Substitutions in a minibinder against a Kordia ligase subunit

The target was D-alanine--poly(phosphoribitol) ligase subunit 2 from Kordia. Its binding site was a mostly helical surface with adjoining loops, where hydrophobic side chains lay among several glutamates.

Target sequence, possibly one domain of the protein: MKEKFAIILSEILENTITPENIPEDVDLISYFEITSLNMIYLMLEIENVFDVEVNLEEVDVKTFFTYKSIKEFIEREQS

Starting minibinder, 85 residues: SLEVTAKWGAIYIVFTIDENGDAYARPYDSKGRPLFHDRIELEDPKDLRMAIKVAKQLQKKADPETREALQEIIDELEEALEAAQ

Backbone model:
Amino acid sequence: MKEKFAIILSEILENTITPENIPEDVDLISYFEITSLNMIYLMLEIENVFDVEVNLEEVDVKTFFTYKSIKEFIEREQS
Amino acid sequence: SLEVTAKWGAIYIVFTIDENGDAYARPYDSKGRPLFHDRIELEDPKDLRMAIKVAKQLQKKADPETREALQEIIDELEEALEAAQ
Repeated sequence: MKEKFAIILSEILENTITPENIPEDVDLISYFEITSLNMIYLMLEIENVFDVEVNLEEVDVKTFFTYKSIKEFIEREQS
Repeated sequence: SLEVTAKWGAIYIVFTIDENGDAYARPYDSKGRPLFHDRIELEDPKDLRMAIKVAKQLQKKADPETREALQEIIDELEEALEAAQ
């Protein structure tokens, strides 16, 4: 999971990001200086890469602010 | 000017190319409220590249009419990107 997520982040940041570079429970927006458009792309790619649905009427957008919460979301939707 | 609305579940994104050729993107929630205070200006090559990626992802999900309209936006964004590099 974290390796695929690192690939998405690398596309966003246009730099190679490894799983070791991704903090688990830190606000990714401020840590990596992610824009709002970057966040939209991140959520779209989470749907495509992990084959899940992101429905912002049911899921708080804050779910996508940390790797820990993103991982928990993906695990719930895949189970 | 060109304006294309692309839906993604409960939100939608409006891409705009104005009379001067300036590009913008603005996401909205299901109630039509902007998700962000201002439009996202697409001038920097990095922002233009991200907007193209987002538009292409939305194009894959769109009906045929919206896919064609998004292709026009993508073409304009790619021209803007080429000019900015």

All structures and binding effects described here came from computation rather than measurement. In the starting model, the binder's first helix lay against target Leu37, Tyr41 and Leu44, while its first strand reached target Met43 and Glu47. Each step made a substitution in the baseline, meaning the best design so far, and was judged against it.

Step 1 changed binder methionine 50 to alanine. From the first helix, Met50 had rested against target Ile12, Leu37, Asn38 and Tyr41. The substitution was predicted to destabilize the complex. Alanine only grazed Leu37 and Asn38, so its methyl group was probably too short to cover this largely hydrophobic patch.

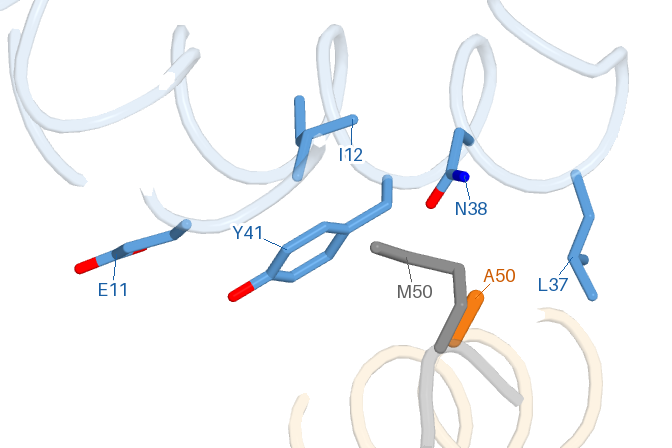
Binder methionine 50 (gray) to alanine (orange), with target Ile12, Leu37, Asn38 and Tyr41 in blue. Only one of the repeated predictions is pictured each time, with dashes for its possible hydrogen bonds; the text goes by what most predictions agree on, which may be fewer bonds.

Step 2 changed arginine 49 to glutamate in the same helix, where the arginine had lain against target Glu14 and formed a salt bridge with it. The prediction was a less stable complex. Glu49 put a negative charge beside Glu14, which likely turned an attraction into a repulsion.

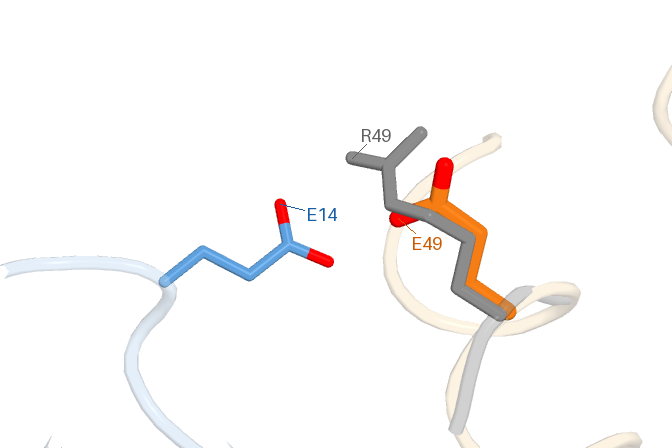
Binder arginine 49 to glutamate, beside target Glu14.

Step 3 took the same partner of target Glu14 and changed arginine 49 to proline. This was predicted to destabilize the complex greatly. Proline hardly reached Glu14 and could form no salt bridge. Because it lacks the backbone amide hydrogen used in helical hydrogen bonds, it may also have strained the binder's helix.

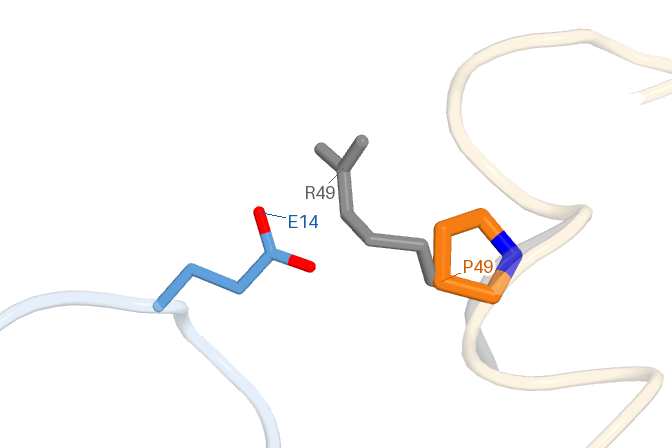
Binder arginine 49 to proline, beside target Glu14.

Step 4 changed binder valine 54 to serine, at a first-helix position that had touched target Leu37 and Tyr41. A large destabilization was predicted. Serine made only glancing contact with target Tyr41 and Leu44, and a small polar side chain was presumably a poor match for such nonpolar surroundings.

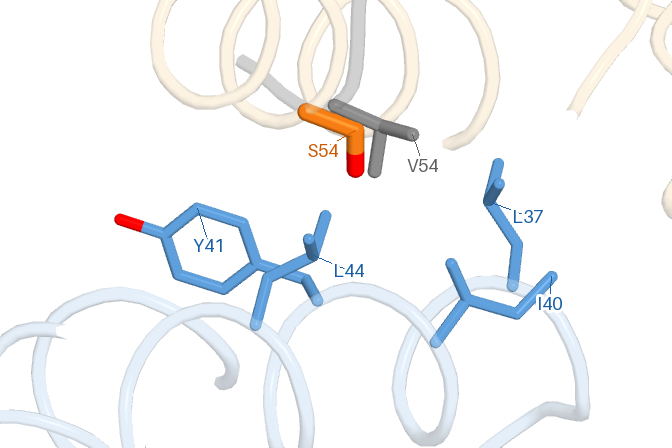
Binder valine 54 to serine, with target Leu37, Ile40, Tyr41 and Leu44.

Step 5, a turn farther along the helix, changed glutamine 57 to leucine. The glutamine had hydrogen-bonded to target Glu45 and Asn48. The substitution was predicted to stabilize the complex and became part of the baseline. Leucine gave up those bonds and settled against target Tyr41, Leu44 and Glu45. Exposed hydrogen bonds compete with water, so covering nonpolar surface may have been worth more.

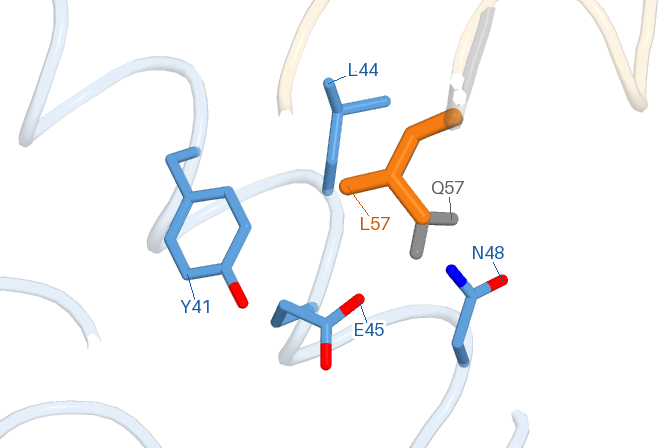
Binder glutamine 57 to leucine, with target Tyr41, Leu44, Glu45 and Asn48.

Step 6 returned to the binder residue covering target Ile12, Leu37, Asn38 and Tyr41, changing methionine 50 to glutamine. The modelled complex was far less stable. Glutamine still touched Leu37 and Tyr41, and it hydrogen-bonded to Asn38 and the backbone of Ile12. Those bonds apparently did not repay the cost of taking an amide out of water.

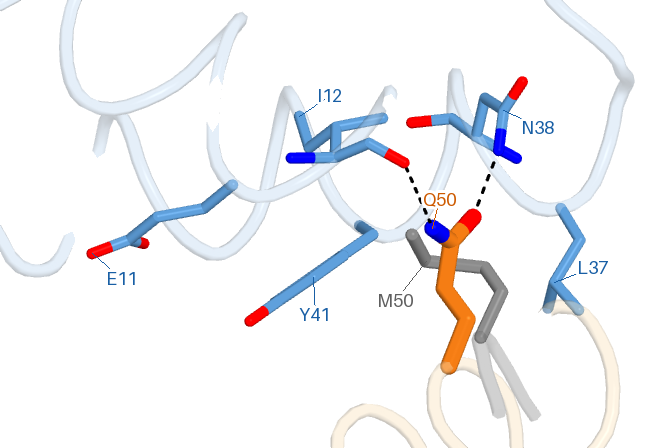
Binder methionine 50 to glutamine, with target Ile12, Leu37, Asn38 and Tyr41.

Step 7 changed methionine 50 to isoleucine over that same target patch. It was predicted to destabilize the complex severely. Isoleucine kept contact with target Leu37 and Tyr41 but lost Ile12 and Asn38. Taken with alanine and glutamine, this suggested that the position needed length and flexibility as well as nonpolar character.

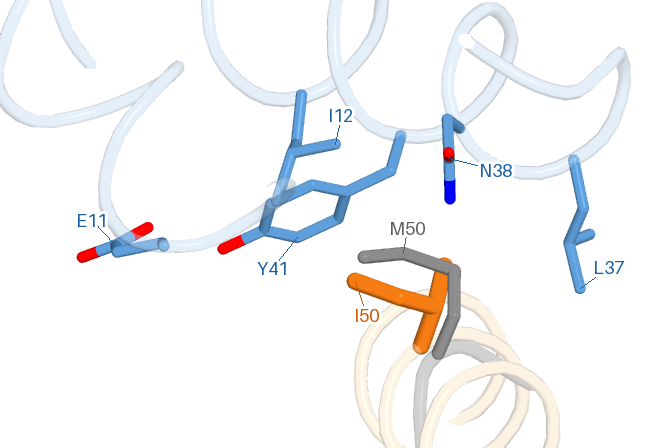
Binder methionine 50 to isoleucine, with target Ile12, Leu37, Asn38 and Tyr41.

Step 8 changed lysine 46 to phenylalanine in the binder's first helix. In the baseline, the lysine only brushed target Leu13 and Glu14. Predicted stability fell, although the ring lay against target Ile12, Leu13 and Glu14. The added contacts did not explain the result, but losing a positive charge near Glu14 may have mattered.

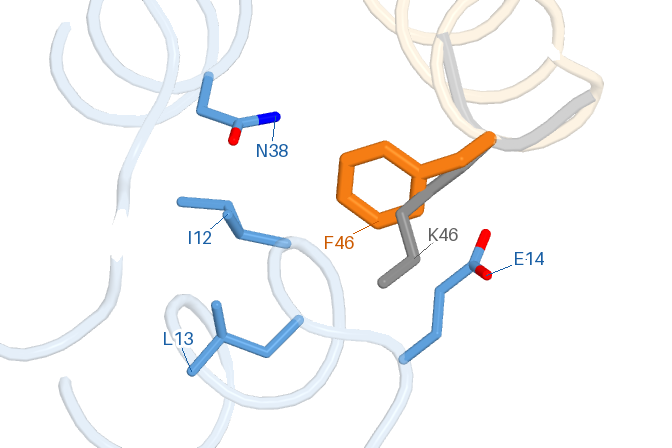
Binder lysine 46 to phenylalanine, with target Ile12, Leu13 and Glu14.

Step 9 changed tryptophan 8 to asparagine on the binder's first strand. The tryptophan had touched target Ile40, Met43, Leu44, Glu47 and Val54 and hydrogen-bonded to Glu47. The change was predicted to destabilize the complex. Asparagine preserved the bond but packed only against Leu44, so the likely cost was the surface that the large ring had covered.

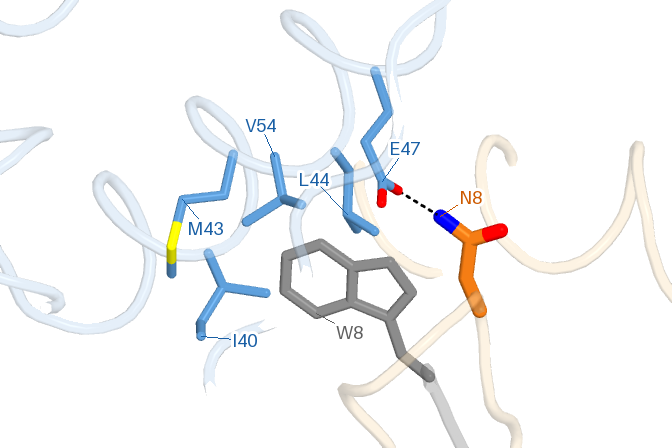
Binder tryptophan 8 to asparagine, with target Ile40, Met43, Leu44, Glu47 and Val54.

Step 10 changed binder leucine 57 to asparagine, where leucine had met target Tyr41, Leu44 and Glu45. The computed effect was destabilizing. Asparagine kept Leu44, lost Tyr41, and hydrogen-bonded to target Glu45 and Asn48 as the original glutamine had. Both amides thus pointed to a preference for nonpolar packing here.

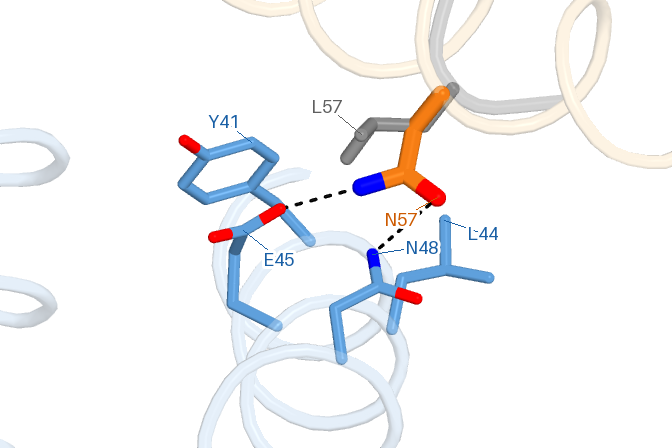
Binder leucine 57 to asparagine, with target Tyr41, Leu44, Glu45 and Asn48.

Step 11 changed alanine 51 to valine in the binder's first helix, where alanine had scarcely reached target Leu37. The complex was predicted to lose stability. Valine made fuller contact with Leu37, but binder Val54 lost that same residue and binder Met50 lost target Asn38. The extra bulk may have displaced its neighbours.

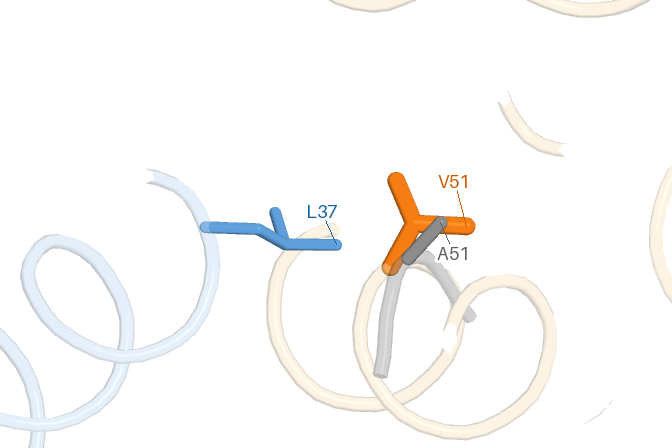
Binder alanine 51 to valine, beside target Leu37.

Step 12 changed isoleucine 13 to threonine on the binder's second strand, at a position in faint contact with target Ile40. This was predicted to stabilize the complex and was carried forward with Leu57. Threonine itself only skimmed target Leu37 and Ile40, which explained little. Binder Ile11 gained contact with target Ile40, and binder Pro27 with target Ser36, so the benefit may have been indirect. Binder Arg49 stopped packing against target Glu14 but kept its salt bridge.

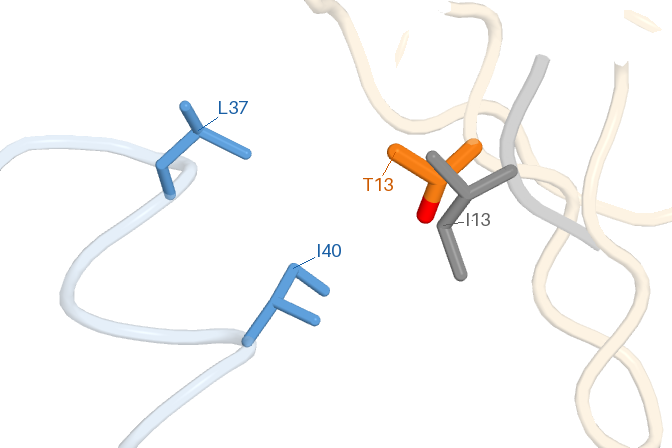
Binder isoleucine 13 to threonine, with target Leu37 and Ile40.

Step 13 repeated arginine 49 to glutamate on this new baseline, where the arginine still paired with target Glu14. This time the predicted destabilization was large. Like charges again sat close together, and binder Trp8 also lost its hydrogen bond to target Glu47. Repulsion in place of a salt bridge was a plausible cause in both backgrounds.

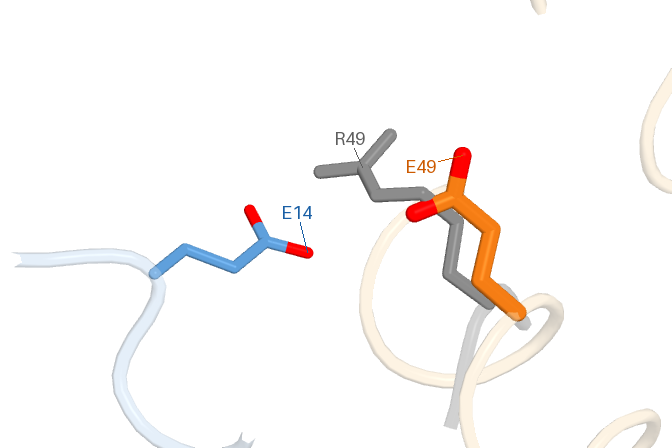
Binder arginine 49 to glutamate, shown with target Glu14.

Step 14 changed isoleucine 11 to glutamate on the binder's second strand. The isoleucine had leaned on target Ile40 and Leu56. Modelled stability dropped sharply. Glutamate still touched Leu56 and hydrogen-bonded to its backbone, but lost Ile40. Placing a charge among hydrophobic residues probably cost more than the bond returned.

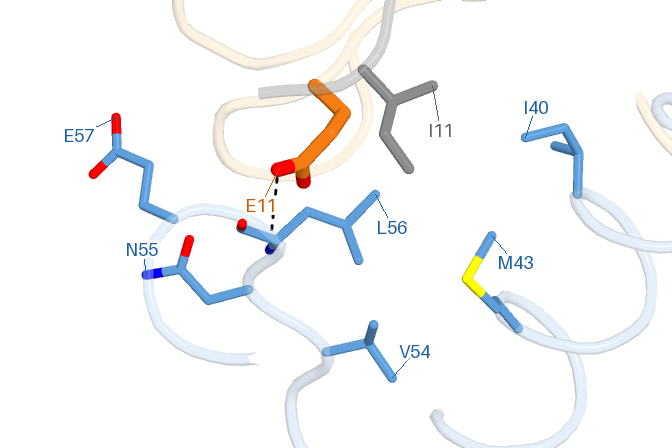
Binder isoleucine 11 to glutamate, with target Ile40, Met43 and Leu56.

Step 15 changed binder tryptophan 8 to phenylalanine. At this point the tryptophan contacted target Met43, Leu44, Glu47 and Val54 and donated a hydrogen bond to Glu47. The substitution was predicted to destabilize the complex strongly. Phenylalanine touched the same residues but could not make the bond, and binder Phe36 lost target Val61 and Phe65. Since asparagine had kept the bond without most of the packing, tryptophan's advantage seemed to lie in supplying both.

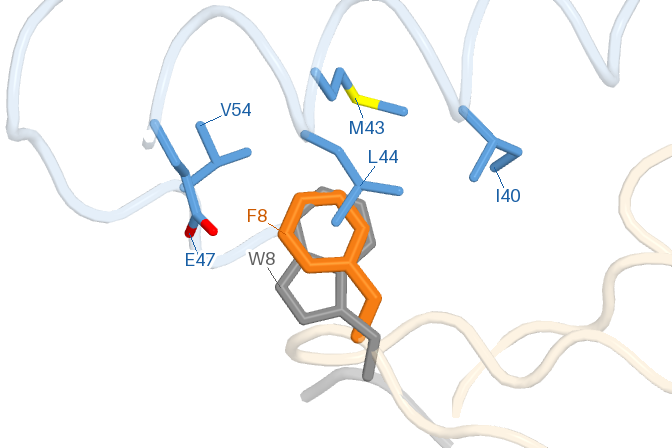
Binder tryptophan 8 to phenylalanine, with target Met43, Leu44, Glu47 and Val54.

Step 16 changed binder arginine 49 to lysine, at the salt bridge with target Glu14. A less stable complex was predicted. Lysine kept the bridge, though binder Lys46 lost a hydrogen bond to the backbone of target Leu13. Positive charge alone appeared insufficient, perhaps because arginine's broad guanidinium group held this region in a better arrangement.

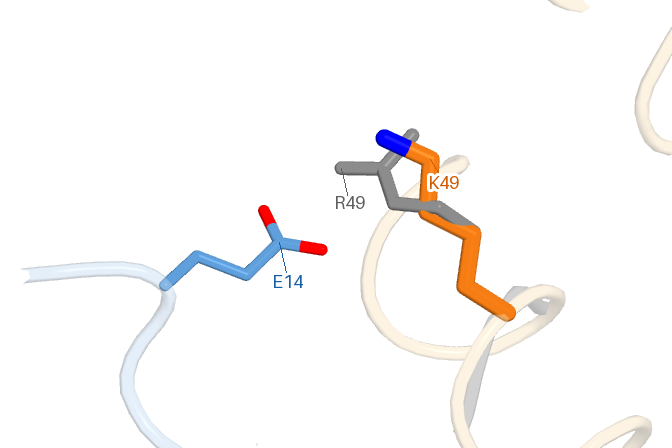
Binder arginine 49 to lysine, beside target Glu14.

Step 17 changed leucine 58 to glutamate in the binder's first helix, where leucine had sat against target Leu44. The computed complex was greatly destabilized. Glutamate barely reached Leu44, and binder Trp8 lost both its packing and its hydrogen bond with target Glu47. A carboxylate likely suited neither the hydrophobic contact nor the acidic surface nearby.

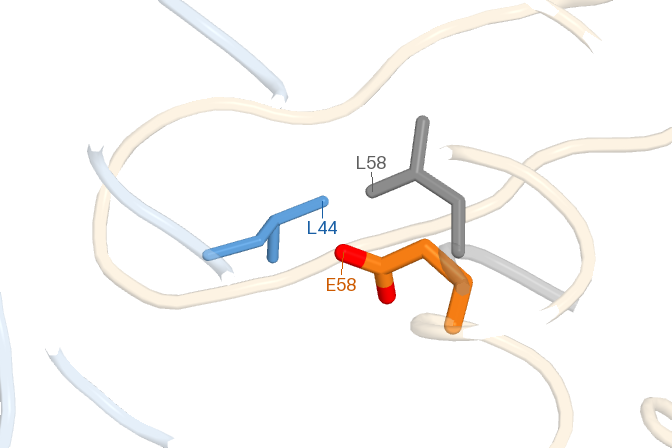
Binder leucine 58 to glutamate, beside target Leu44.

Step 18 changed glycine 9 to alanine in the loop after the binder's first strand. The glycine had made no lasting contact with the target. The substitution was predicted to stabilize the complex and joined the baseline. Alanine rested against target Val54, and its backbone hydrogen-bonded to that of target Leu56. Binder Ala10, Ile11 and Leu35 also gained contacts with target Leu56, Met43 and Val61, respectively. Being less flexible than glycine, alanine may have steadied the loop in a shape that fitted.

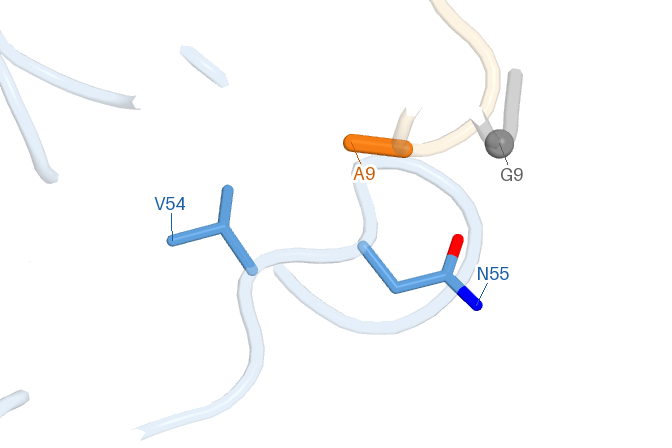
Binder glycine 9 to alanine, with target Val54 and Asn55.

Step 19 changed glutamate 3 to lysine on the binder's first strand, at a position with no persistent target contact. Predicted stability was essentially unchanged, and the baseline was kept. Lysine did not engage the target either, so the charge reversal was probably too remote to matter.

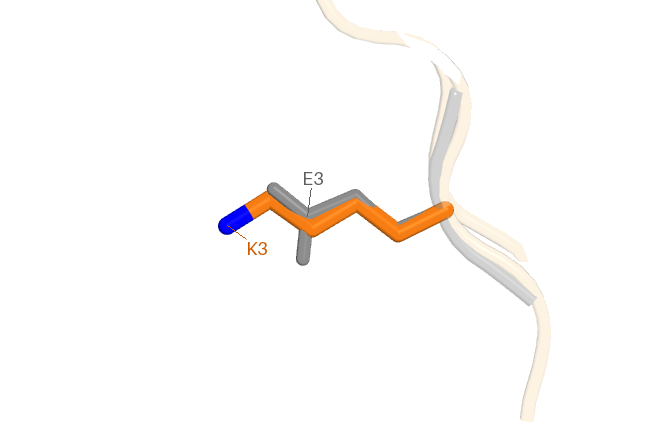
Binder glutamate 3 to lysine, with no target residue near enough to draw.

The best design combined glycine 9 to alanine, isoleucine 13 to threonine and glutamine 57 to leucine. It was predicted to form a far more stable complex than the starting design, and its interface was modelled with confidence.

Final sequence: SLEVTAKWAAIYTVFTIDENGDAYARPYDSKGRPLFHDRIELEDPKDLRMAIKVAKLLQKKADPETREALQEIIDELEEALEAAQ

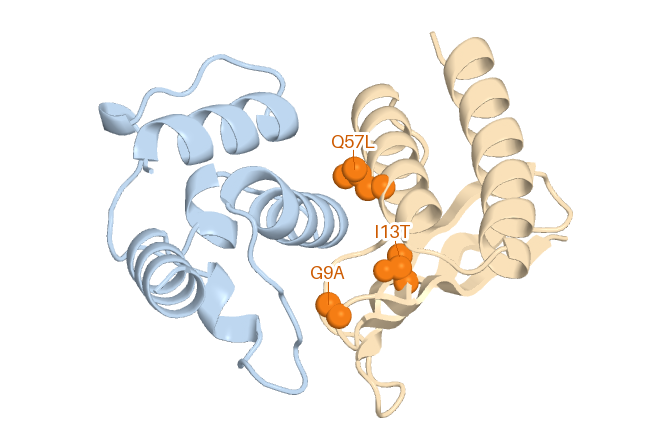
The final complex, with the target in pale blue, the binder in pale orange and the side chains that differ from the start as orange spheres.

Overall, the predictions favored a nonpolar helix face over target Leu37, Ile40, Tyr41 and Leu44. On the binder, that meant a long, flexible methionine at 50, valine at 54, leucines at 57 and 58, and a small alanine at 51. Beside the helix, they favored tryptophan at 8 for broad packing and a hydrogen bond to target Glu47, alanine at 9 against the target's loop, hydrophobic isoleucine at 11, and threonine over isoleucine at 13. Opposite target Glu14, they preferred binder Arg49, even over lysine, and Lys46 over phenylalanine.

The choices to avoid, by these predictions, were polar or charged side chains at the main hydrophobic contacts, even where they added hydrogen bonds, along with negative charge facing target Glu14, proline at binder position 49 and extra bulk at 51.